The starting design is a 120-residue nanobody modelled against the helices of its target, a four helix bundle protein from Bacillota. Every structure and effect described here is predicted, and none comes from measurement.

Target sequence: MTDQLARAGTSVGANIHEAQYAQSKKDFIAKLEIALKESNETSCWLKLMYETKRIDLASYKYAEKLCGNIRRLLIASCKTAKENPQ

Starting design: QVQLQESGGGLVQAGGSLRLSCAASGRLSPHSVTAWFRQTPGKEREFVAAILEPLDLILYADSVKGRLTISRGNAKNTVSLQMNVLKPDDTAVYYCAALDNPDDDDFDYWGQGTQVTVSS

Folding the sequences together gives this model.
Amino acid sequence: MTDQLARAGTSVGANIHEAQYAQSKKDFIAKLEIALKESNETSCWLKLMYETKRIDLASYKYAEKLCGNIRRLLIASCKTAKENPQ
Amino acid sequence: QVQLQESGGGLVQAGGSLRLSCAASGRLSPHSVTAWFRQTPGKEREFVAAILEPLDLILYADSVKGRLTISRGNAKNTVSLQMNVLKPDDTAVYYCAALDNPDDDDFDYWGQGTQVTVSS
């Protein structure tokens, strides 16, 4: 449970960072899609931690807002990359 | 309620530089994202760059990496976009936008836009 959350959250940041060094548009999109998948997994683990009383409501809301904003940013960036044929 | 105001647009020759600024009047949450988009006539807005509070996580669109730099401005609640080695393809209206509420699919706040024109 906790290990899965740490893995998912770490993967989001790592893939965003690696996308900045992508060698191709295809690689850039792939990194962002991985980050998007992991942000959804992170949301699932955050909800579970809150429901099992591992974190309080304030911590859950804080982390979920951050995760949600990252997800929406990733969606916008992926859309632009797919629509720009460079 | 937050209002965003862009500044710094104008006419520049290819290879030149411009610095855009976005000022927020009002309070954004500590998890907000400030982003730049651009739009040419007849096309959808396209993502350019974003900076996320509080970690200053930065993401650039693939098409602008290495030429554009997003950063926080010196003035309170400002974000800057430094644009270098400008190309005619960078000609667009540049919009500042902010994400503050994760319940929506779109950005919560948009500025009026600032025109950037790059002549060849």

Numbering runs sequentially along each chain, not by an antibody scheme, and residues belong to the binder unless marked as the target's. In CDR1, H31 lies against target Y62, K65 and L66. In CDR2, L52 meets target I70, and L59 meets target F28, L73 and S77. Framework residues F37 and F47 cover target L73, A76, S77 and T80, while an acidic CDR3 gathers around target R72. Each design is compared with its parent, the best design up to that point.

H31W, N101W, P102Q and D106R — predicted call: worse. In the parent, H31 and P102 both touch target K65, and N101 and D106 form backbone hydrogen bonds with target R72. The variant cannot be placed reliably. Bulky rings and a positive charge near the target arginine may both be unfavorable, but their effects cannot be separated.

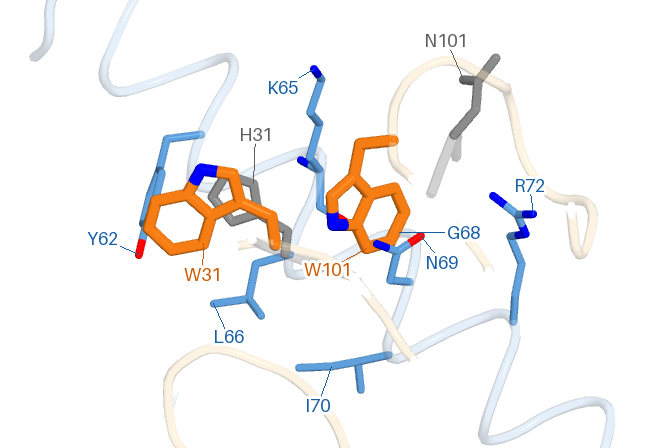
H31W and N101W laid onto the parent's pose, with old side chains gray, new ones orange and target residues, including Y62, K65 and R72, blue. These views use one predicted model apiece and draw its polar contacts as dashes; the text counts only contacts that most of the models share.

The variant with V33S, L57S, L99E and D108W is predicted to behave as a compromised binder. The edits replace nonpolar side chains resting on target N69, I16 and R72, along with the aspartate that pairs with that arginine. No dependable pose emerges, so lost packing and charge pairing are only a likely explanation.

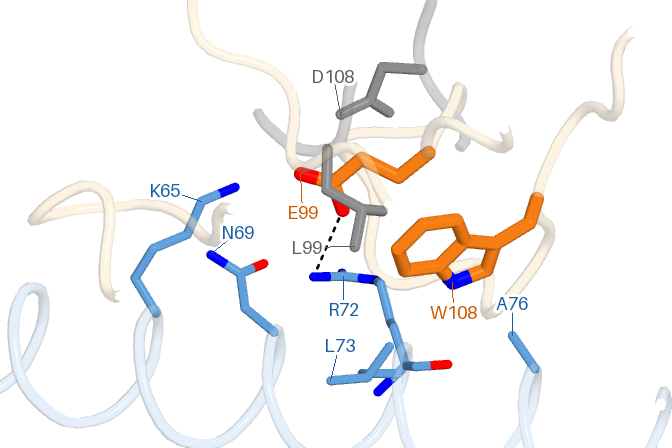
L99E and D108W beside target N69, R72 and L73.

Predicted affinity after L52N, P54D, L59N and P102K stands below that of the parent. Polar amides replace leucines that cover target I70, F28 and L73, and a lysine replaces the proline beside target K65. Poorer hydrophobic cover or charge repulsion could contribute, although the new arrangement is too uncertain to tell.

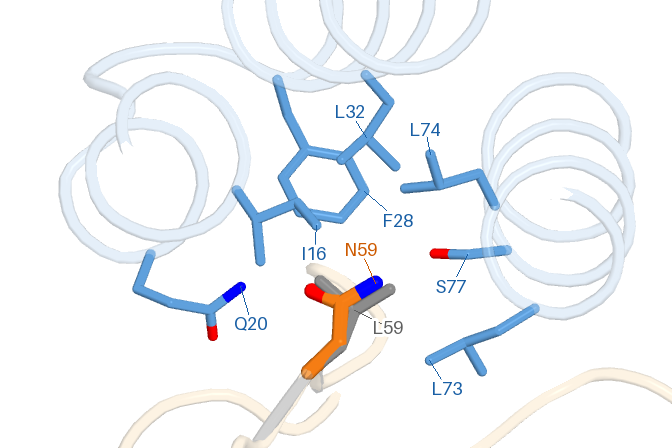
L59N laid onto the parent's pose, near target F28, L73 and S77.

H31I — predicted call: better. Isoleucine keeps the histidine's packing against target Y62, K65 and L66, though the backbone hydrogen bond to target N69 is absent. Target K65 gains a hydrogen bond from S29 and a salt bridge from D100, while L59 leaves target F28. A branched nonpolar side chain probably suits this patch of aromatic ring, leucine and lysine stem. H31I is carried forward.

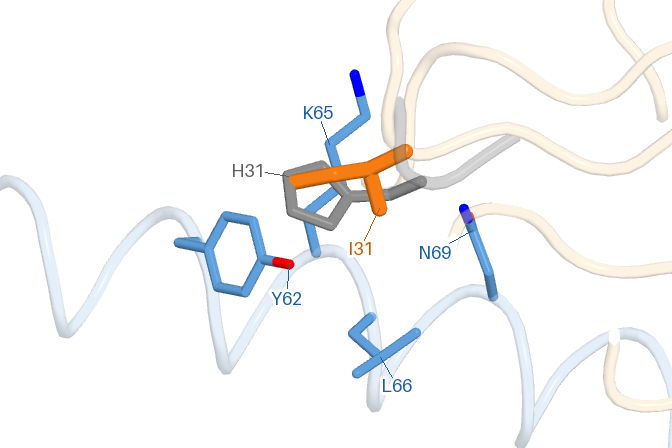
H31I among target Y62, K65, L66 and N69.

Variant P54A is modelled as an improved binder. The proline only grazes target Y62 and L66, and alanine makes no lasting contact, so the benefit appears indirect. L59 returns to target F28, and D106 and D108 engage target R72 as they do in the starting design, while the S29 hydrogen bond goes. Removing the proline ring may let CDR2 settle more easily. P54A is kept.

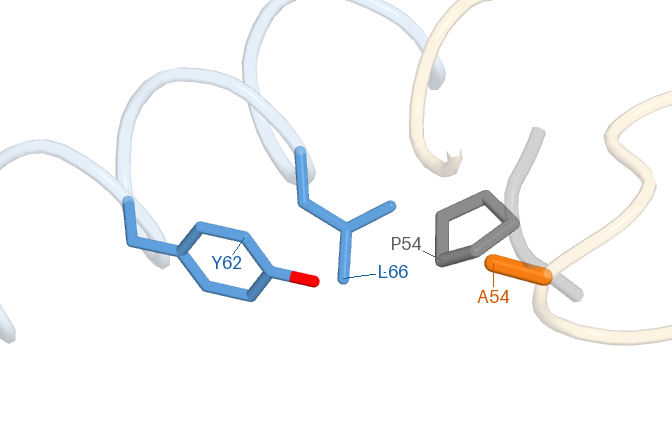
P54A near target Y62 and L66.

Computed affinity after L52Q stands far below that of the parent. The leucine sits against target L66 and I70, and with glutamine the binder has no well-defined pose. This parent seems to depend on that nonpolar contact, for which an amide is a poor substitute.

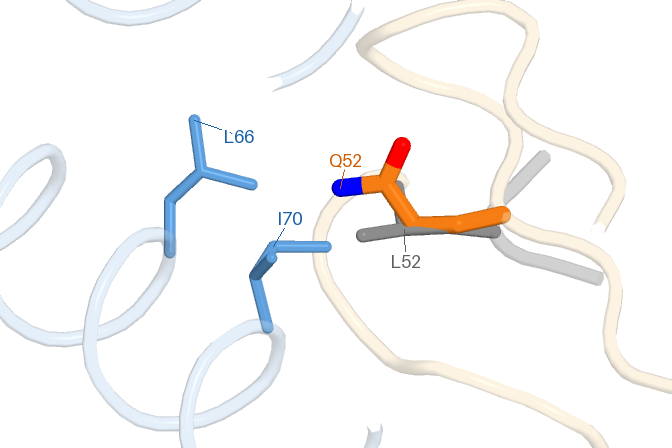
L52Q beside target L66 and I70.

I58Y — predicted call: no real difference. Both side chains merely brush target I16 and Q20, leaving the larger ring little to engage. Elsewhere, L99 gains packing with target L73 and L57 loses it with target I70. The parent keeps I58.

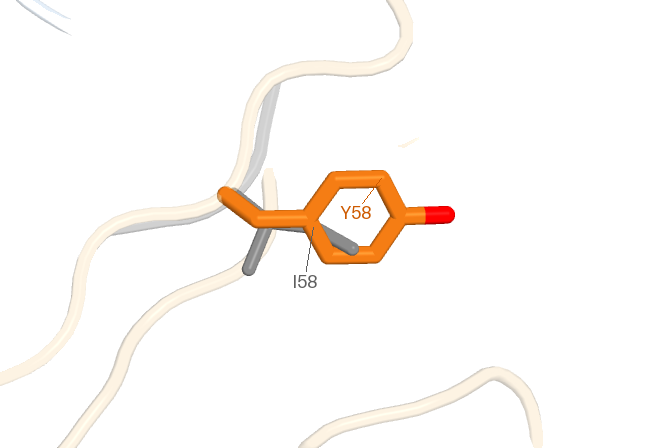
I58Y, with no target residue close enough to be drawn.

The variant with L55F, L59R, D100N and D104Q is predicted to be a severely compromised binder. In the parent, L55 touches target L66, L59 nestles among target I16, F28, L32 and L73, D100 pairs with target K65, and D104 has a backbone hydrogen bond to target R72. The variant has no trustworthy pose. Putting charge into a hydrophobic patch and removing it near basic residues are both plausible costs.

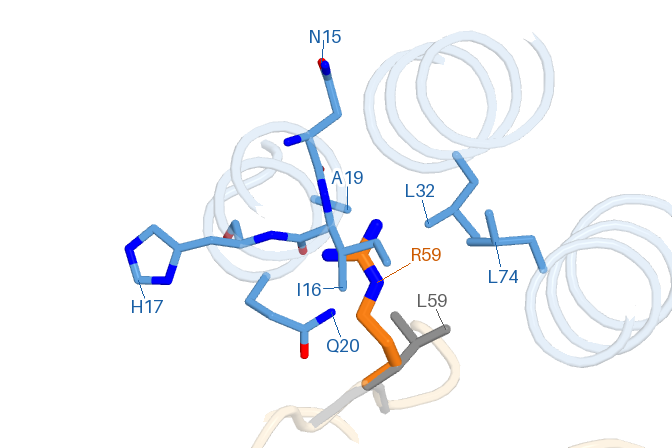
L59R laid onto the parent's pose, near target I16, Q20 and L32.

Expected affinity after N101D, P102G, D103E and D105E stands above that of the parent. Positions 101 and 102 trade roles: D101 now lies against target K65, and G102 takes up a backbone hydrogen bond to target R72. E103 and E105 remain peripheral. L99 adds target L73, and the D100 backbone bond moves from target K65 to target N69. A more flexible, more acidic loop may fit this basic surface better, though no single edit can be credited. All four are carried forward.

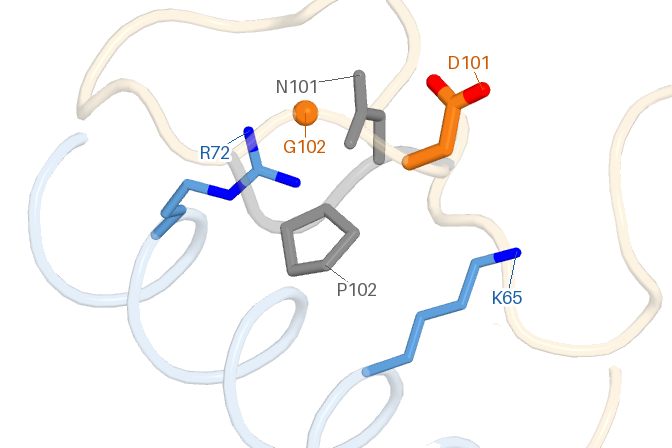
P102G and N101D beside target K65 and R72.

A54T — predicted call: essentially no difference. Neither alanine nor threonine holds a contact with the target, which fits a position outside the interface. The salt bridge from D100 to target K65 disappears without evident cost. The parent retains A54.

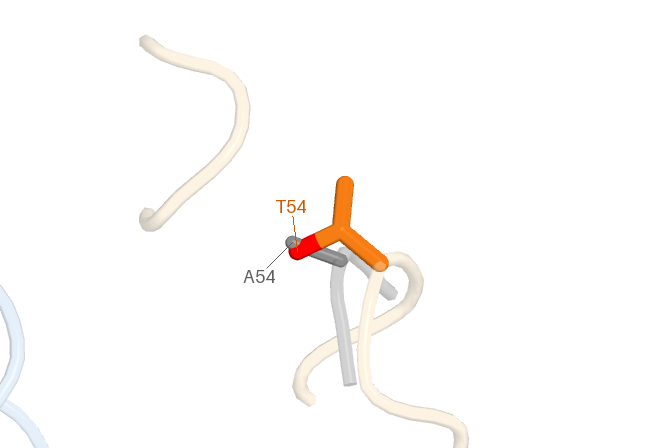
A54T, with no target residue near enough to appear.

Variant L55M is computed to behave much like the parent. Methionine keeps the contact with target L66 and reaches target I70, while E105 settles against target I75. One nonpolar side chain apparently serves as well as the other, and the edit is not adopted.

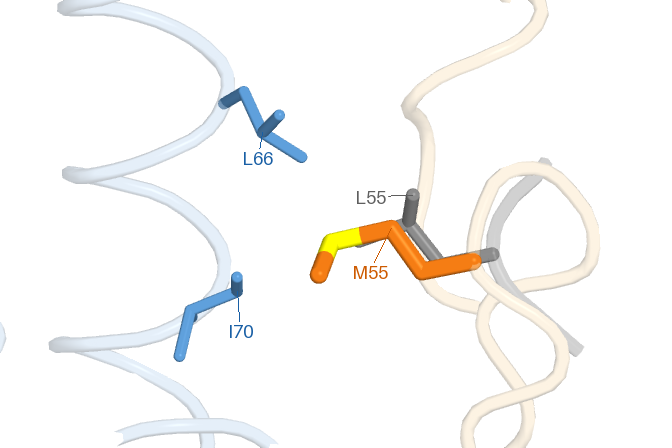
L55M beside target L66 and I70.

Predicted affinity after G102W stands below that of the parent. Tryptophan preserves the backbone hydrogen bond to target R72 and adds packing against target E64, K65 and G68, but L99 loses target L73. The ring may restrict the loop at a cost that its added contacts do not repay.

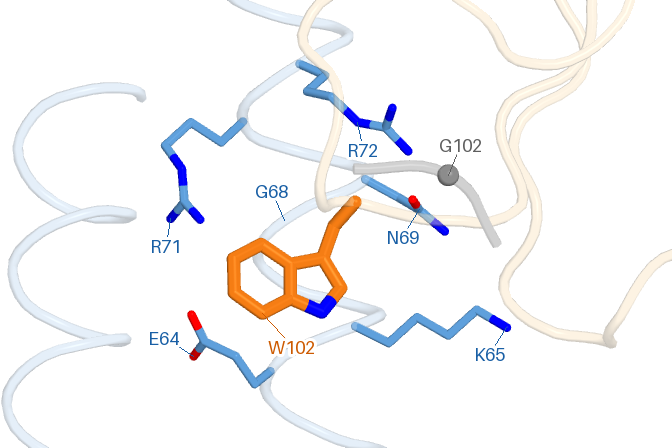
G102W near target E64, K65, G68 and R72, with the parent laid onto the new pose.

L59R — predicted call: far worse. Arginine still reaches target F28 and L73 but gives up the leucine's contact with target L32. The disturbance spreads: F37, F47 and L52 lose target A76, L73 and I70, respectively, although F107 picks up target A76. A long, charged side chain in this nonpolar patch probably unsettles the neighboring packing. This edit may also account for much of the loss in the earlier combination containing it.

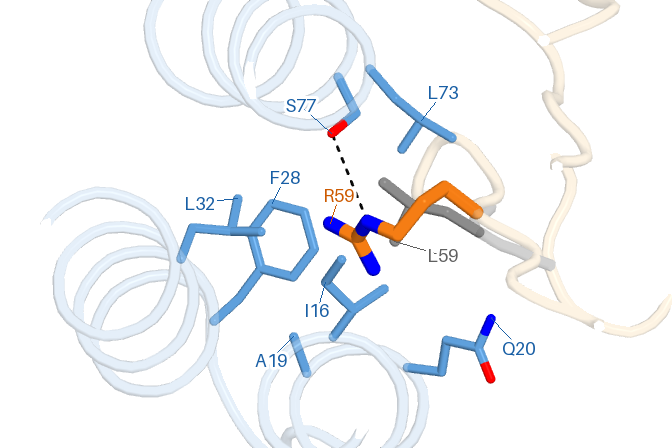
L59R among target F28, L32 and L73.

The variant with S32G, I58D, L99V and G102S is modelled as a badly compromised binder. Positions 32 and 58 stay marginal to the interface. Where L99 spans target N69, R72 and L73, the shorter valine reaches only the arginine. The position 102 backbone bond and the D108 salt bridge to target R72 both vanish, while F47 and L59 gain target A76 and S77, respectively. A loosened CDR3 is a reasonable explanation, but no edit is isolated.

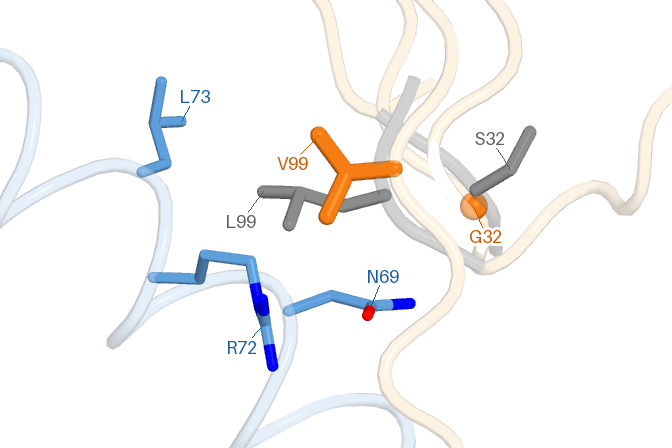
L99V and S32G near target N69, R72 and L73.

Computed affinity after L59H stands below that of the parent. Histidine keeps target F28 and L32, adds target I16, and forms hydrogen bonds with target Q20 and S77. It loses target L73, however, and D100 loses its salt bridge to target K65. The new polar bonds seem not to compensate for leucine's hydrophobic fit.

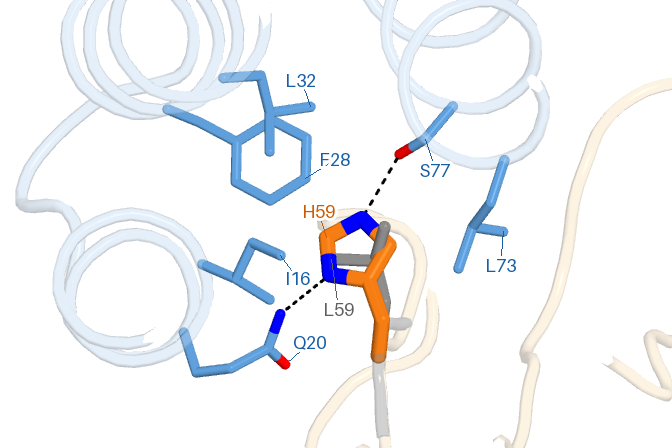
L59H among target Q20, F28, L32, L73 and S77.

L52Q, now on the parent with the edited CDR3 — predicted call: better. Glutamine stays against target L66 but releases target I70, and L55 leaves target L66. Target K65 exchanges its salt bridge with D100 for one with E103 and gains a backbone hydrogen bond from D101. The earlier parent, on which L52Q fares far worse, differs only by the four CDR3 edits. That loop may permit a compensating rearrangement, since the glutamine's own contacts do not explain the gain. L52Q is kept.

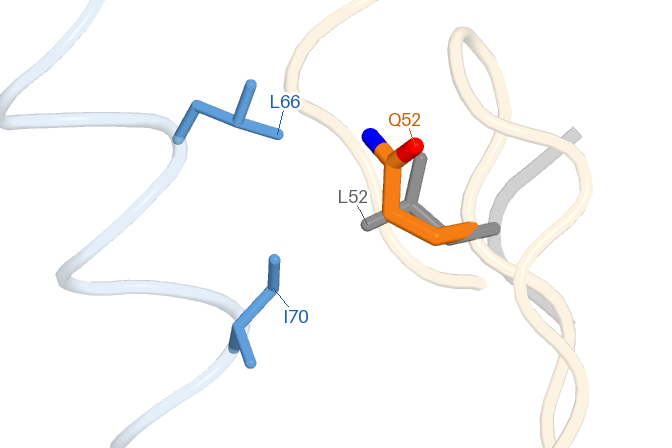
L52Q with target L66 and I70.

The best design overall carries H31I, L52Q, P54A, N101D, P102G, D103E and D105E. It is predicted to bind far better than the starting design, and its interface is modelled with confidence.

Final design: QVQLQESGGGLVQAGGSLRLSCAASGRLSPISVTAWFRQTPGKEREFVAAIQEALDLILYADSVKGRLTISRGNAKNTVSLQMNVLKPDDTAVYYCAALDDGEDEDFDYWGQGTQVTVSS

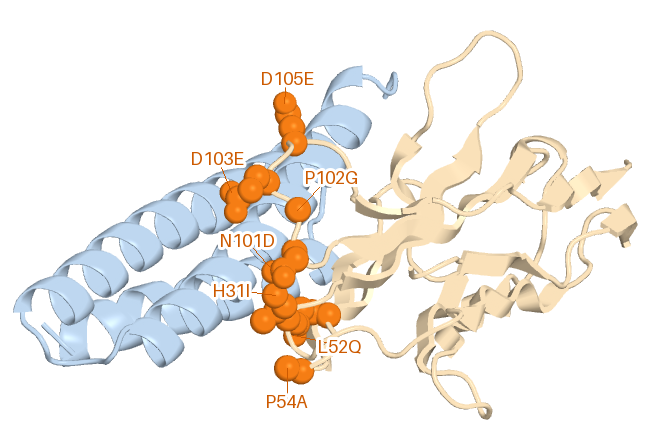
The whole final complex, with the target pale blue, the binder pale orange and side chains that differ from the start as orange spheres.

The predictions favor a binder that covers the target's nonpolar patches and surrounds its basic residues with an acidic loop. Isoleucine is preferred to histidine at position 31, against target Y62, K65 and L66. Leucine is preferred at position 59, against target I16, L32 and L73. F37 and F47 supply aromatic packing along the target helix from L73 to T80, and E44 pairs with target K79, though no edit tests these framework positions. In CDR3, the favored arrangement has L99 spanning target N69, R72 and L73, glycine at 102, and backbone hydrogen bonds and salt bridges to target K65 and R72.

Position 54 does better with alanine than proline and accepts threonine, while 55 tolerates methionine and 58 tyrosine. Position 52 depends on context, favoring leucine with the original CDR3 and glutamine with the edited one. The predictions argue against arginine or histidine at 59, tryptophan at 102, and combinations that strip packing or negative charge from around target K65 and R72. Extra contacts alone do not make a design better against this target.